Ferredoxin target: MKVWIDQDLCTGDGLCEEIAPAVFALLDDGLAYVKEGDKIFNEPGGAEGLADVPDGMLEAVIESADECPGECIFIEP

Starting antibody Fv, with heavy chain (HC) and light chain (LC): VH: EVQLVESGGGLVQPGRSLKLSCLASGSSISDLAMKWIRQAPGKGLEWVASITRYRGRTYYADTVKGRFTISRDNARNTLYLQMTSLRSEDTALYYCAAKRLQTRPEPSVFWGPGTVVTVSS VL: EIVLTQSPTTMAASPGEKVTLNCLASSSIKTVTWYQQKSGASPKLWIYGTSRLASGVPNRFSGSGSGTSYSLAISSMEAEDVATYYCLHKESGSIETFGAGTKLELK

Computed backbone of the complex, before any changes:
Amino acid sequence: MKVWIDQDLCTGDGLCEEIAPAVFALLDDGLAYVKEGDKIFNEPGGAEGLADVPDGMLEAVIESADECPGECIFIEP
Amino acid sequence: EVQLVESGGGLVQPGRSLKLSCLASGSSISDLAMKWIRQAPGKGLEWVASITRYRGRTYYADTVKGRFTISRDNARNTLYLQMTSLRSEDTALYYCAAKRLQTRPEPSVFWGPGTVVTVSS
Amino acid sequence: EIVLTQSPTTMAASPGEKVTLNCLASSSIKTVTWYQQKSGASPKLWIYGTSRLASGVPNRFSGSGSGTSYSLAISSMEAEDVATYYCLHKESGSIETFGAGTKLELK
């Protein structure tokens, strides 16, 4: 399972980072990005910035996608 | 395709209770984020309650908090709205709505045709 | 809590006219969703992310706005556009606030 964020839809509320801090980071530009460990997928973000969902994190990532006010988090099989 | 069919609406007296059902087909409801949305006659849409997929966290509009309970039965593939202490202002067409997990930016949303609740003495 | 005020409450337009429907938020928000509802039918997702058209929505529709002021526009009114249009703010994916709607009629 891989995850990505559409920054154009992102509202920057930080809910995803709060729910799944291992997978999401809110950066200084006010937008959320996906990450793998220390690697943040912000060059570029979007559909080209796909991160692997860590084992045991799928439910938290799904909750982040569901609660996102911008509906900007997408999960690919 | 997800299809939703509401039932259980009817005419009830104020202060009484009613339980609405929403039967889903084409998907397991455990895979859906689901909501109740109502529309009073000649009026606009009003969000009532939500339940999240899997964990089943629940959220309610202030207008129904303490009186309504959203729940689901995964084995019956059915969403419920238990309504108590009904008031005339609860009179509305009640819609069941669902959303698949998003794999692309456009949301996949589905609505039932609604079930009518009339609260009148 | 965010209140969405839609104006006008009712609007009539002749075929070919430009239509603009307004949605005013009580405080600054980041995005709105729009639904179309035809008489006797369930609502349909029309515009998401403020400006993105849902599948099947004609290109004559557009959405725009920021802060407290958002709008839905039709570049050239057609008879099939007769409906009530609702703007919607999502505090979260689970918590929603609708405007009261604008009823668009054919003149």

The site was strongly acidic. HC CDR2 faced a helix bearing Glu59, Ile62, Glu63, Asp66 and Glu67, while HC CDR3 reached Trp4, Glu71 and the strand residues Phe74 and Ile75. LC contacts included Asp6, Asp8, Leu9, Glu67 and Glu71. Numbering is sequential along each chain, and residues without an HC or LC label belong to the target. All structures and binding changes came from computational prediction, not measurement.

## Design 1

HC T52I, T103I and R104N replaced residues that only grazed Glu67, the Phe74 region and Phe74, respectively. Predicted binding was reduced. HC Ile52 packed against Glu63, but the other two remained peripheral, and LC Ser92 lost its hydrogen bond to Glu67. Removing a positive charge may have been costly against so acidic a target.

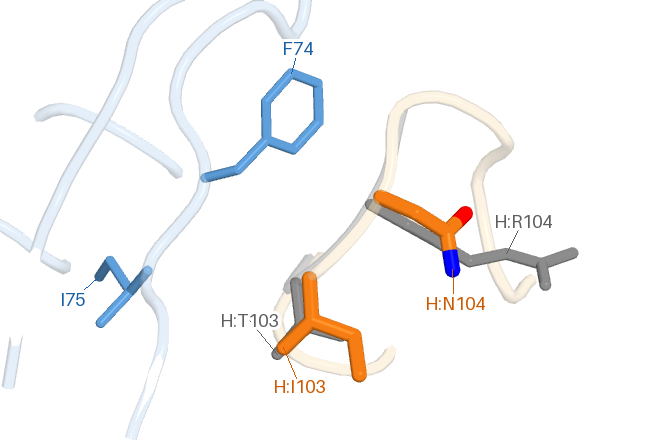
HC T103I and R104N near Phe74 and Ile75, with old side chains gray, new ones orange and target residues blue, as in all close-ups. In every panel, a dashed line is a polar contact in that particular model; the text follows the consensus of the predictions, so the two can differ.

## Design 2

HC Y54F and T103V were combined with LC G49R and K90R. HC Tyr54 had packed on Ile62 and LC Lys90 had paired with Glu71; the others were marginal contacts. The design ranked far lower. No reliable pose emerged, leaving the cause unresolved.

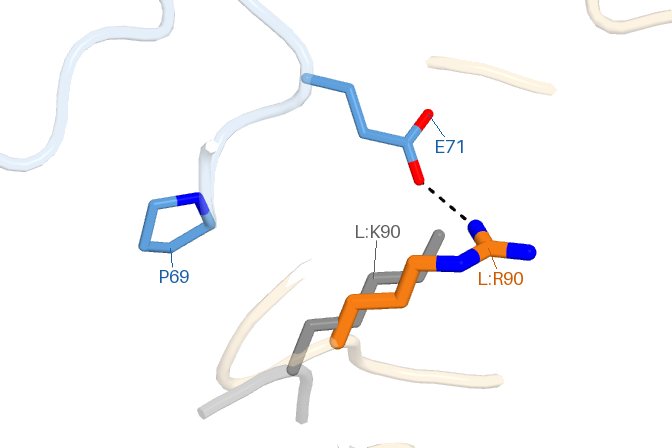
LC K90R beside Pro69 and Glu71.

## Design 3

HC Y59H, K99N and P105L accompanied LC R52Y. HC Tyr59 had brushed Glu67, HC Lys99 had paired with Glu71, and HC Pro105 had rested on Trp4 and Phe74. LC Arg52 had bridged Asp6 and Asp8 and packed on Leu9. By the model, this design was less likely to bind. HC His59 hydrogen-bonded to Glu67, but the lost salt bridges and weaker HC 105 packing probably outweighed that gain.

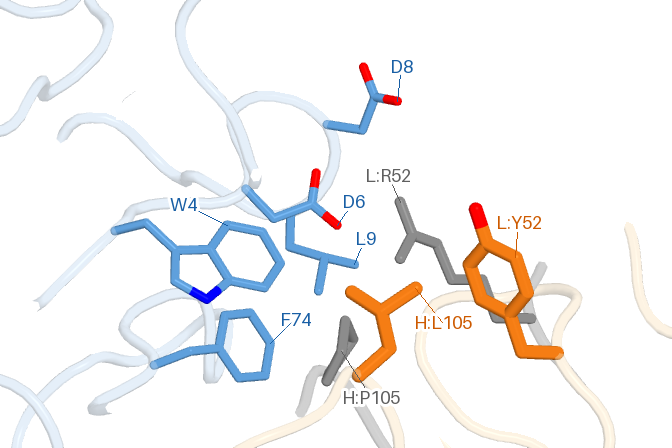
HC P105L and LC R52Y near Trp4, Asp6, Asp8, Leu9 and Phe74.

## Design 4

HC L101I, P105F and P107I were paired with LC K90R. HC Leu101 had packed on Ile62 and Ile75, HC Pro105 on Trp4 and Phe74, and LC Lys90 against Glu71, which HC Pro107 grazed. Predicted binding improved, and all four entered the incumbent.

HC Ile101 and LC Arg90 preserved their predecessors' contacts. HC Phe105 made no stable contact, but HC Ile107 now covered Phe74. HC Gln102 gained hydrogen bonds to the Glu71 and Ile73 backbone, and the HC Arg104 backbone bonded to Glu76. Replacing the prolines may have let the loop fit the strand better.

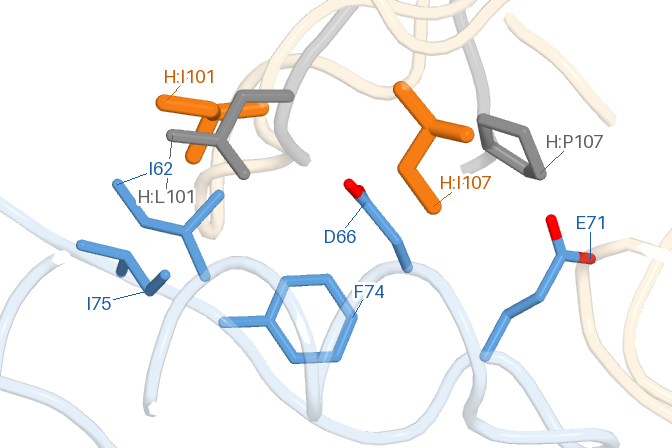
HC L101I and P107I with Ile62, Asp66, Glu71, Phe74 and Ile75.

## Design 5

HC Y54H, Y59D and I107L and LC R90E altered packing on Glu59 and Ile62, a glancing Glu67 contact, packing on Phe74 and the Glu71 salt bridge, respectively. The set was expected to hurt binding severely. Its pose was uncertain, although new carboxylates near Glu67 and Glu71 would plausibly be repelled.

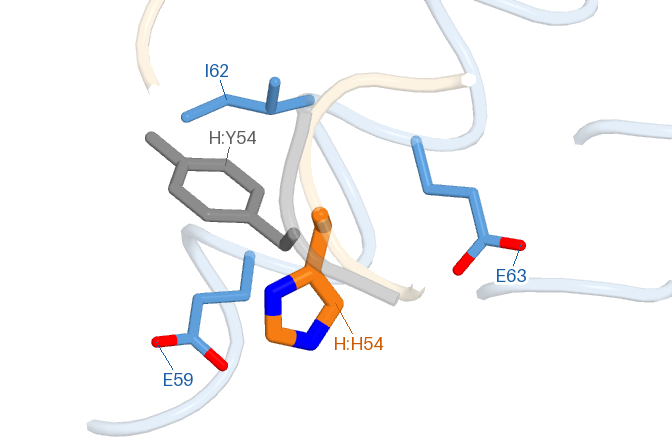
HC Y54H near Glu59, Ile62 and Glu63.

## Design 6

HC R55Q joined LC G49A, R52Y and R90L. HC Arg55 had paired with Glu63, LC Arg52 with Asp6 and Asp8, and LC Arg90 with Glu71; LC Gly49 had skimmed Leu9. Predicted binding fell sharply. The complex could not be placed reliably, perhaps because neutral residues could not replace those salt bridges.

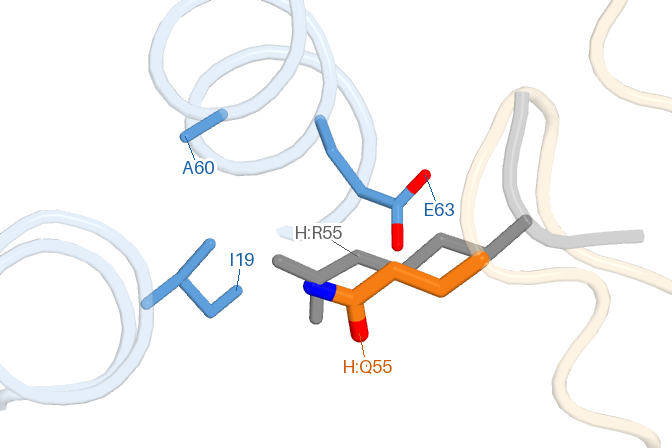
HC R55Q with Ile19, Ala60 and Glu63.

## Design 7

HC A33S and LC E91S changed residues at the fringes of Asp66 and Pro69. The accompanying HC Q102T replaced a residue that packed on Phe74 and bonded to the backbone of Glu71, Ile73 and Ile75. The design ranked far below the incumbent. No dependable pose was obtained, but threonine may be too short to reproduce glutamine's side-chain bonds.

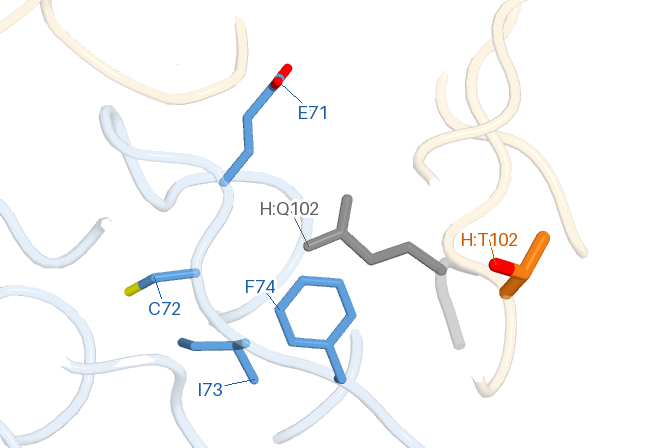
HC Q102T beside Glu71, Cys72, Ile73 and Phe74.

## Design 8

HC Y54M and I107F came with LC S94G. HC Tyr54 had packed on Glu59 and Ile62, HC Ile107 had covered Phe74, and LC Ser94 had hydrogen-bonded to Glu67. The model rated binding more likely, making this the incumbent.

HC Met54 added packing on Glu63 and a backbone bond to Asp66, while HC Phe107 spanned Glu71 and Phe74. A flexible methionine and a broader ring may have fitted well enough to offset the Glu67 bonds lost at LC 93 and 94.

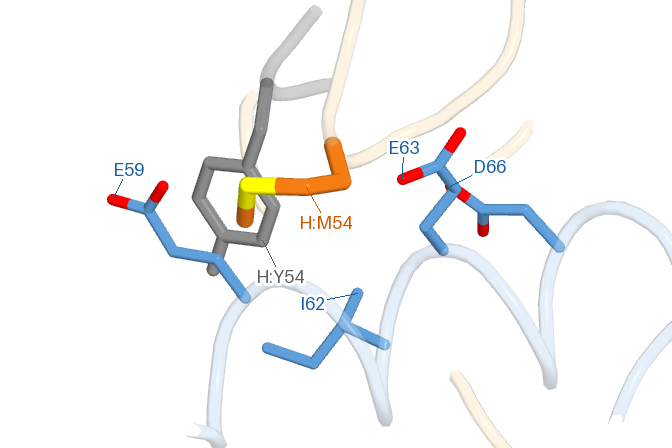
HC Y54M against Glu59, Ile62, Glu63 and Asp66.

## Design 9

HC Y59H replaced a hydrogen-bond partner of Glu67, and LC G93E a residue barely reaching Asp66 and Glu67. Together they were expected to help binding, and both were retained.

HC His59 kept the bond and added packing on Glu67, while LC Glu93 had no persistent contact. HC Thr52 gained a hydrogen bond to Glu63 and further packing, as with Y59H in design 3, although HC Met54 and Arg55 lost some contacts. The smaller ring may have let CDR2 settle against the helix, but its effect was not isolated.

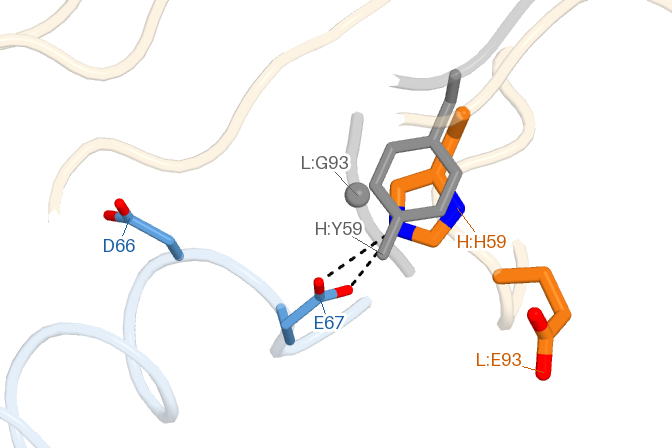
HC Y59H and LC G93E near Asp66 and Glu67.

## Design 10

HC M54Y, T103K and R104S were tested with LC T31F. HC Met54 had packed on Glu59 and Ile62, HC Thr103 had brushed the Phe74 strand, HC Arg104 had bonded to Ala47 and Glu76, and LC Thr31 had rested on Leu9. Predicted binding was greatly reduced. Without a trustworthy pose, no single mutation could be blamed.

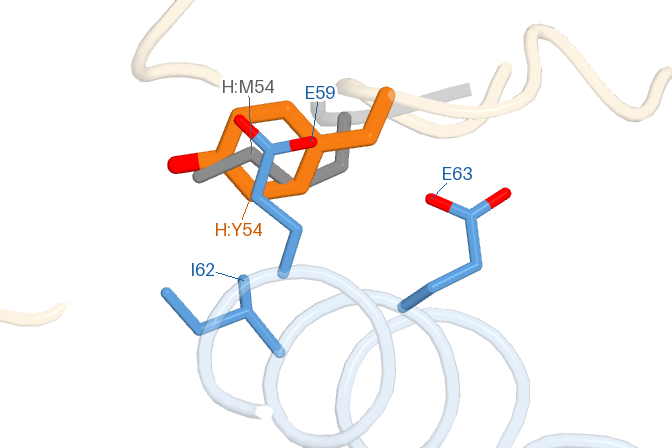
HC M54Y near Glu59, Ile62 and Glu63.

## Design 11

HC I101F, HC R104P and LC S92G changed the residues packing on Ile62 and Ile75, bonding to Ala47 and Glu76, and grazing Pro69, respectively. This design was much less likely to bind, by the model. HC Phe101 lost the hydrophobic contacts, possibly through excess bulk. HC Pro104, which has no backbone NH to donate, kept neither hydrogen bond.

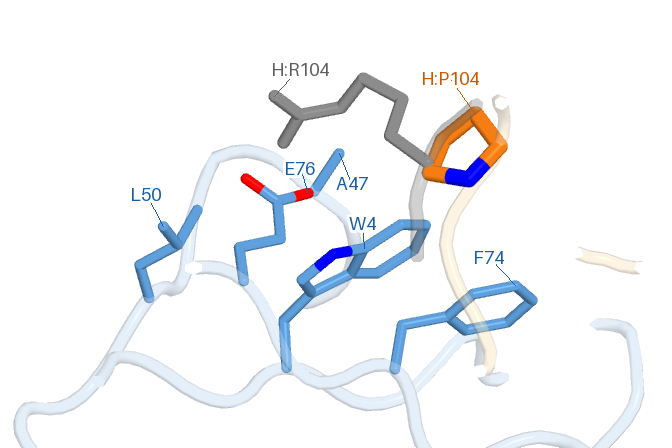
HC R104P with Trp4, Ala47, Leu50, Phe74 and Glu76.

## Design 12

HC T52K, Q102F and F107K replaced the threonine bonded to Glu63, the glutamine bonded along the Ile73 strand and the ring covering Glu71 and Phe74. The ranking dropped steeply. No pose was convincing; added positive charge apparently could not compensate for altering these close contacts.

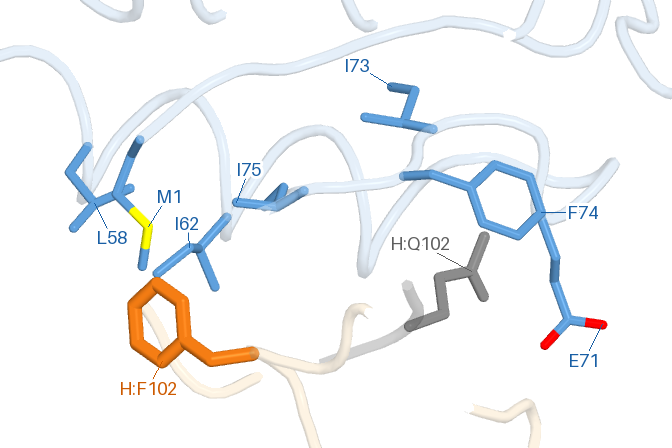
HC Q102F, laid onto the incumbent's pose, near Ile62, Glu71, Ile73, Phe74 and Ile75.

## Design 13

HC R57M and LC R90Q removed arginines. The first had packed on Glu63 and Glu67, and the second had engaged the Asp66 backbone, Pro69 and Glu71. Predicted binding was reduced. HC Met57 only skimmed the glutamates and LC Gln90 kept just the Pro69 packing, suggesting that charge mattered at one or both positions.

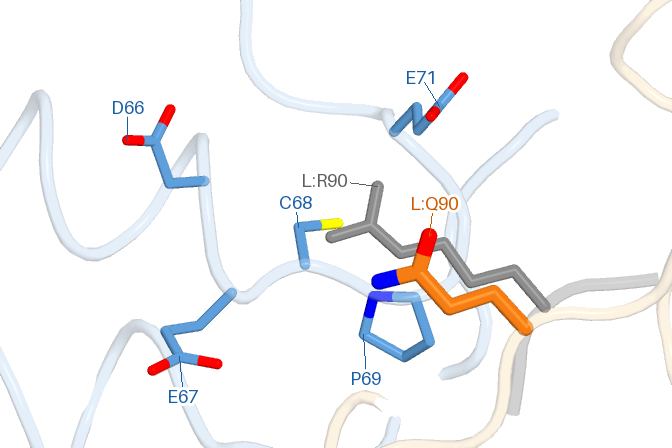
LC R90Q beside Asp66, Glu67, Pro69 and Glu71.

## Design 14

HC T52P, R57G and R104E were combined with LC S92K. HC Thr52 and Arg57 had contacted Glu63 and Glu67, HC Arg104 had bonded to Ala47 and Glu76, and LC Ser92 had grazed Pro69. The mutations were expected to hurt binding greatly. LC Lys92 packed on Asp13, Leu15 and Pro69, and HC Glu104 on Trp4. However, HC Pro52 retained only Asp66, HC Gly57 withdrew from the helix and the Ala47 bond vanished, which probably cost more.

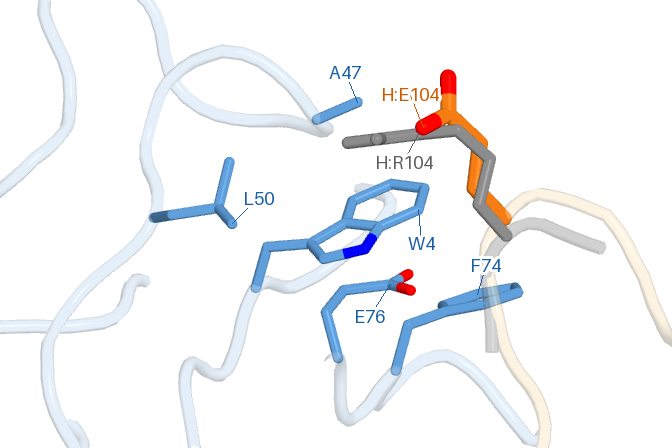
HC R104E with Trp4, Ala47, Leu50, Phe74 and Glu76.

## Design 15

HC T52Y and R104G replaced the hydrogen-bond partners of Glu63 and Ala47. The design ranked much lower. HC Tyr52 packed on Asp66 and Glu67 but lost Glu63, as did HC Arg55, suggesting that the ring displaced the loop. HC Gly104 kept only the backbone bond to Glu76.

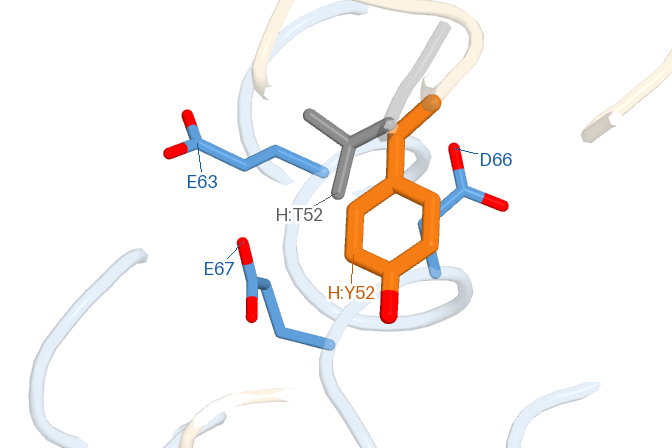
HC T52Y against Glu63, Asp66 and Glu67.

## Final design and site preferences

Design 9 was the best overall: VH: EVQLVESGGGLVQPGRSLKLSCLASGSSISDLAMKWIRQAPGKGLEWVASITRMRGRTHYADTVKGRFTISRDNARNTLYLQMTSLRSEDTALYYCAAKRIQTRFEFSVFWGPGTVVTVSS VL: EIVLTQSPTTMAASPGEKVTLNCLASSSIKTVTWYQQKSGASPKLWIYGTSRLASGVPNRFSGSGSGTSYSLAISSMEAEDVATYYCLHRESEGIETFGAGTKLELK

It carried HC Y54M, Y59H, L101I, P105F and P107F with LC K90R, G93E and S94G. It ranked far above the start, with a moderately confident predicted interface.

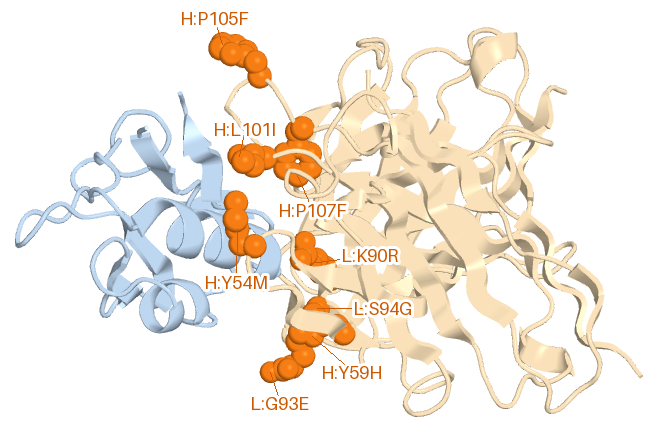
The final complex, with the target pale blue, the binder pale orange and side chains differing from the start as orange spheres.

Mutations were always grouped, so individual preferences remain inferences. The predictions favored positive residues facing the acidic surface: HC Arg53, Arg55 and Arg57 along the helix, HC Lys99 and LC Arg90 at Glu71, and LC Arg52 at Asp6 and Asp8. They also favored small, polar HC Thr52 at Glu63, HC His59 at Glu67, aliphatic HC Met54 and Ile101 around Ile62, and aromatic HC Phe107 over Phe74. HC Gln102 and Arg104 supplied hydrogen bonds to the target backbone. The predictions argued against neutralizing or reversing the positive charges, placing bulky rings at HC 52 or 101, and replacing HC Gln102 or Arg104.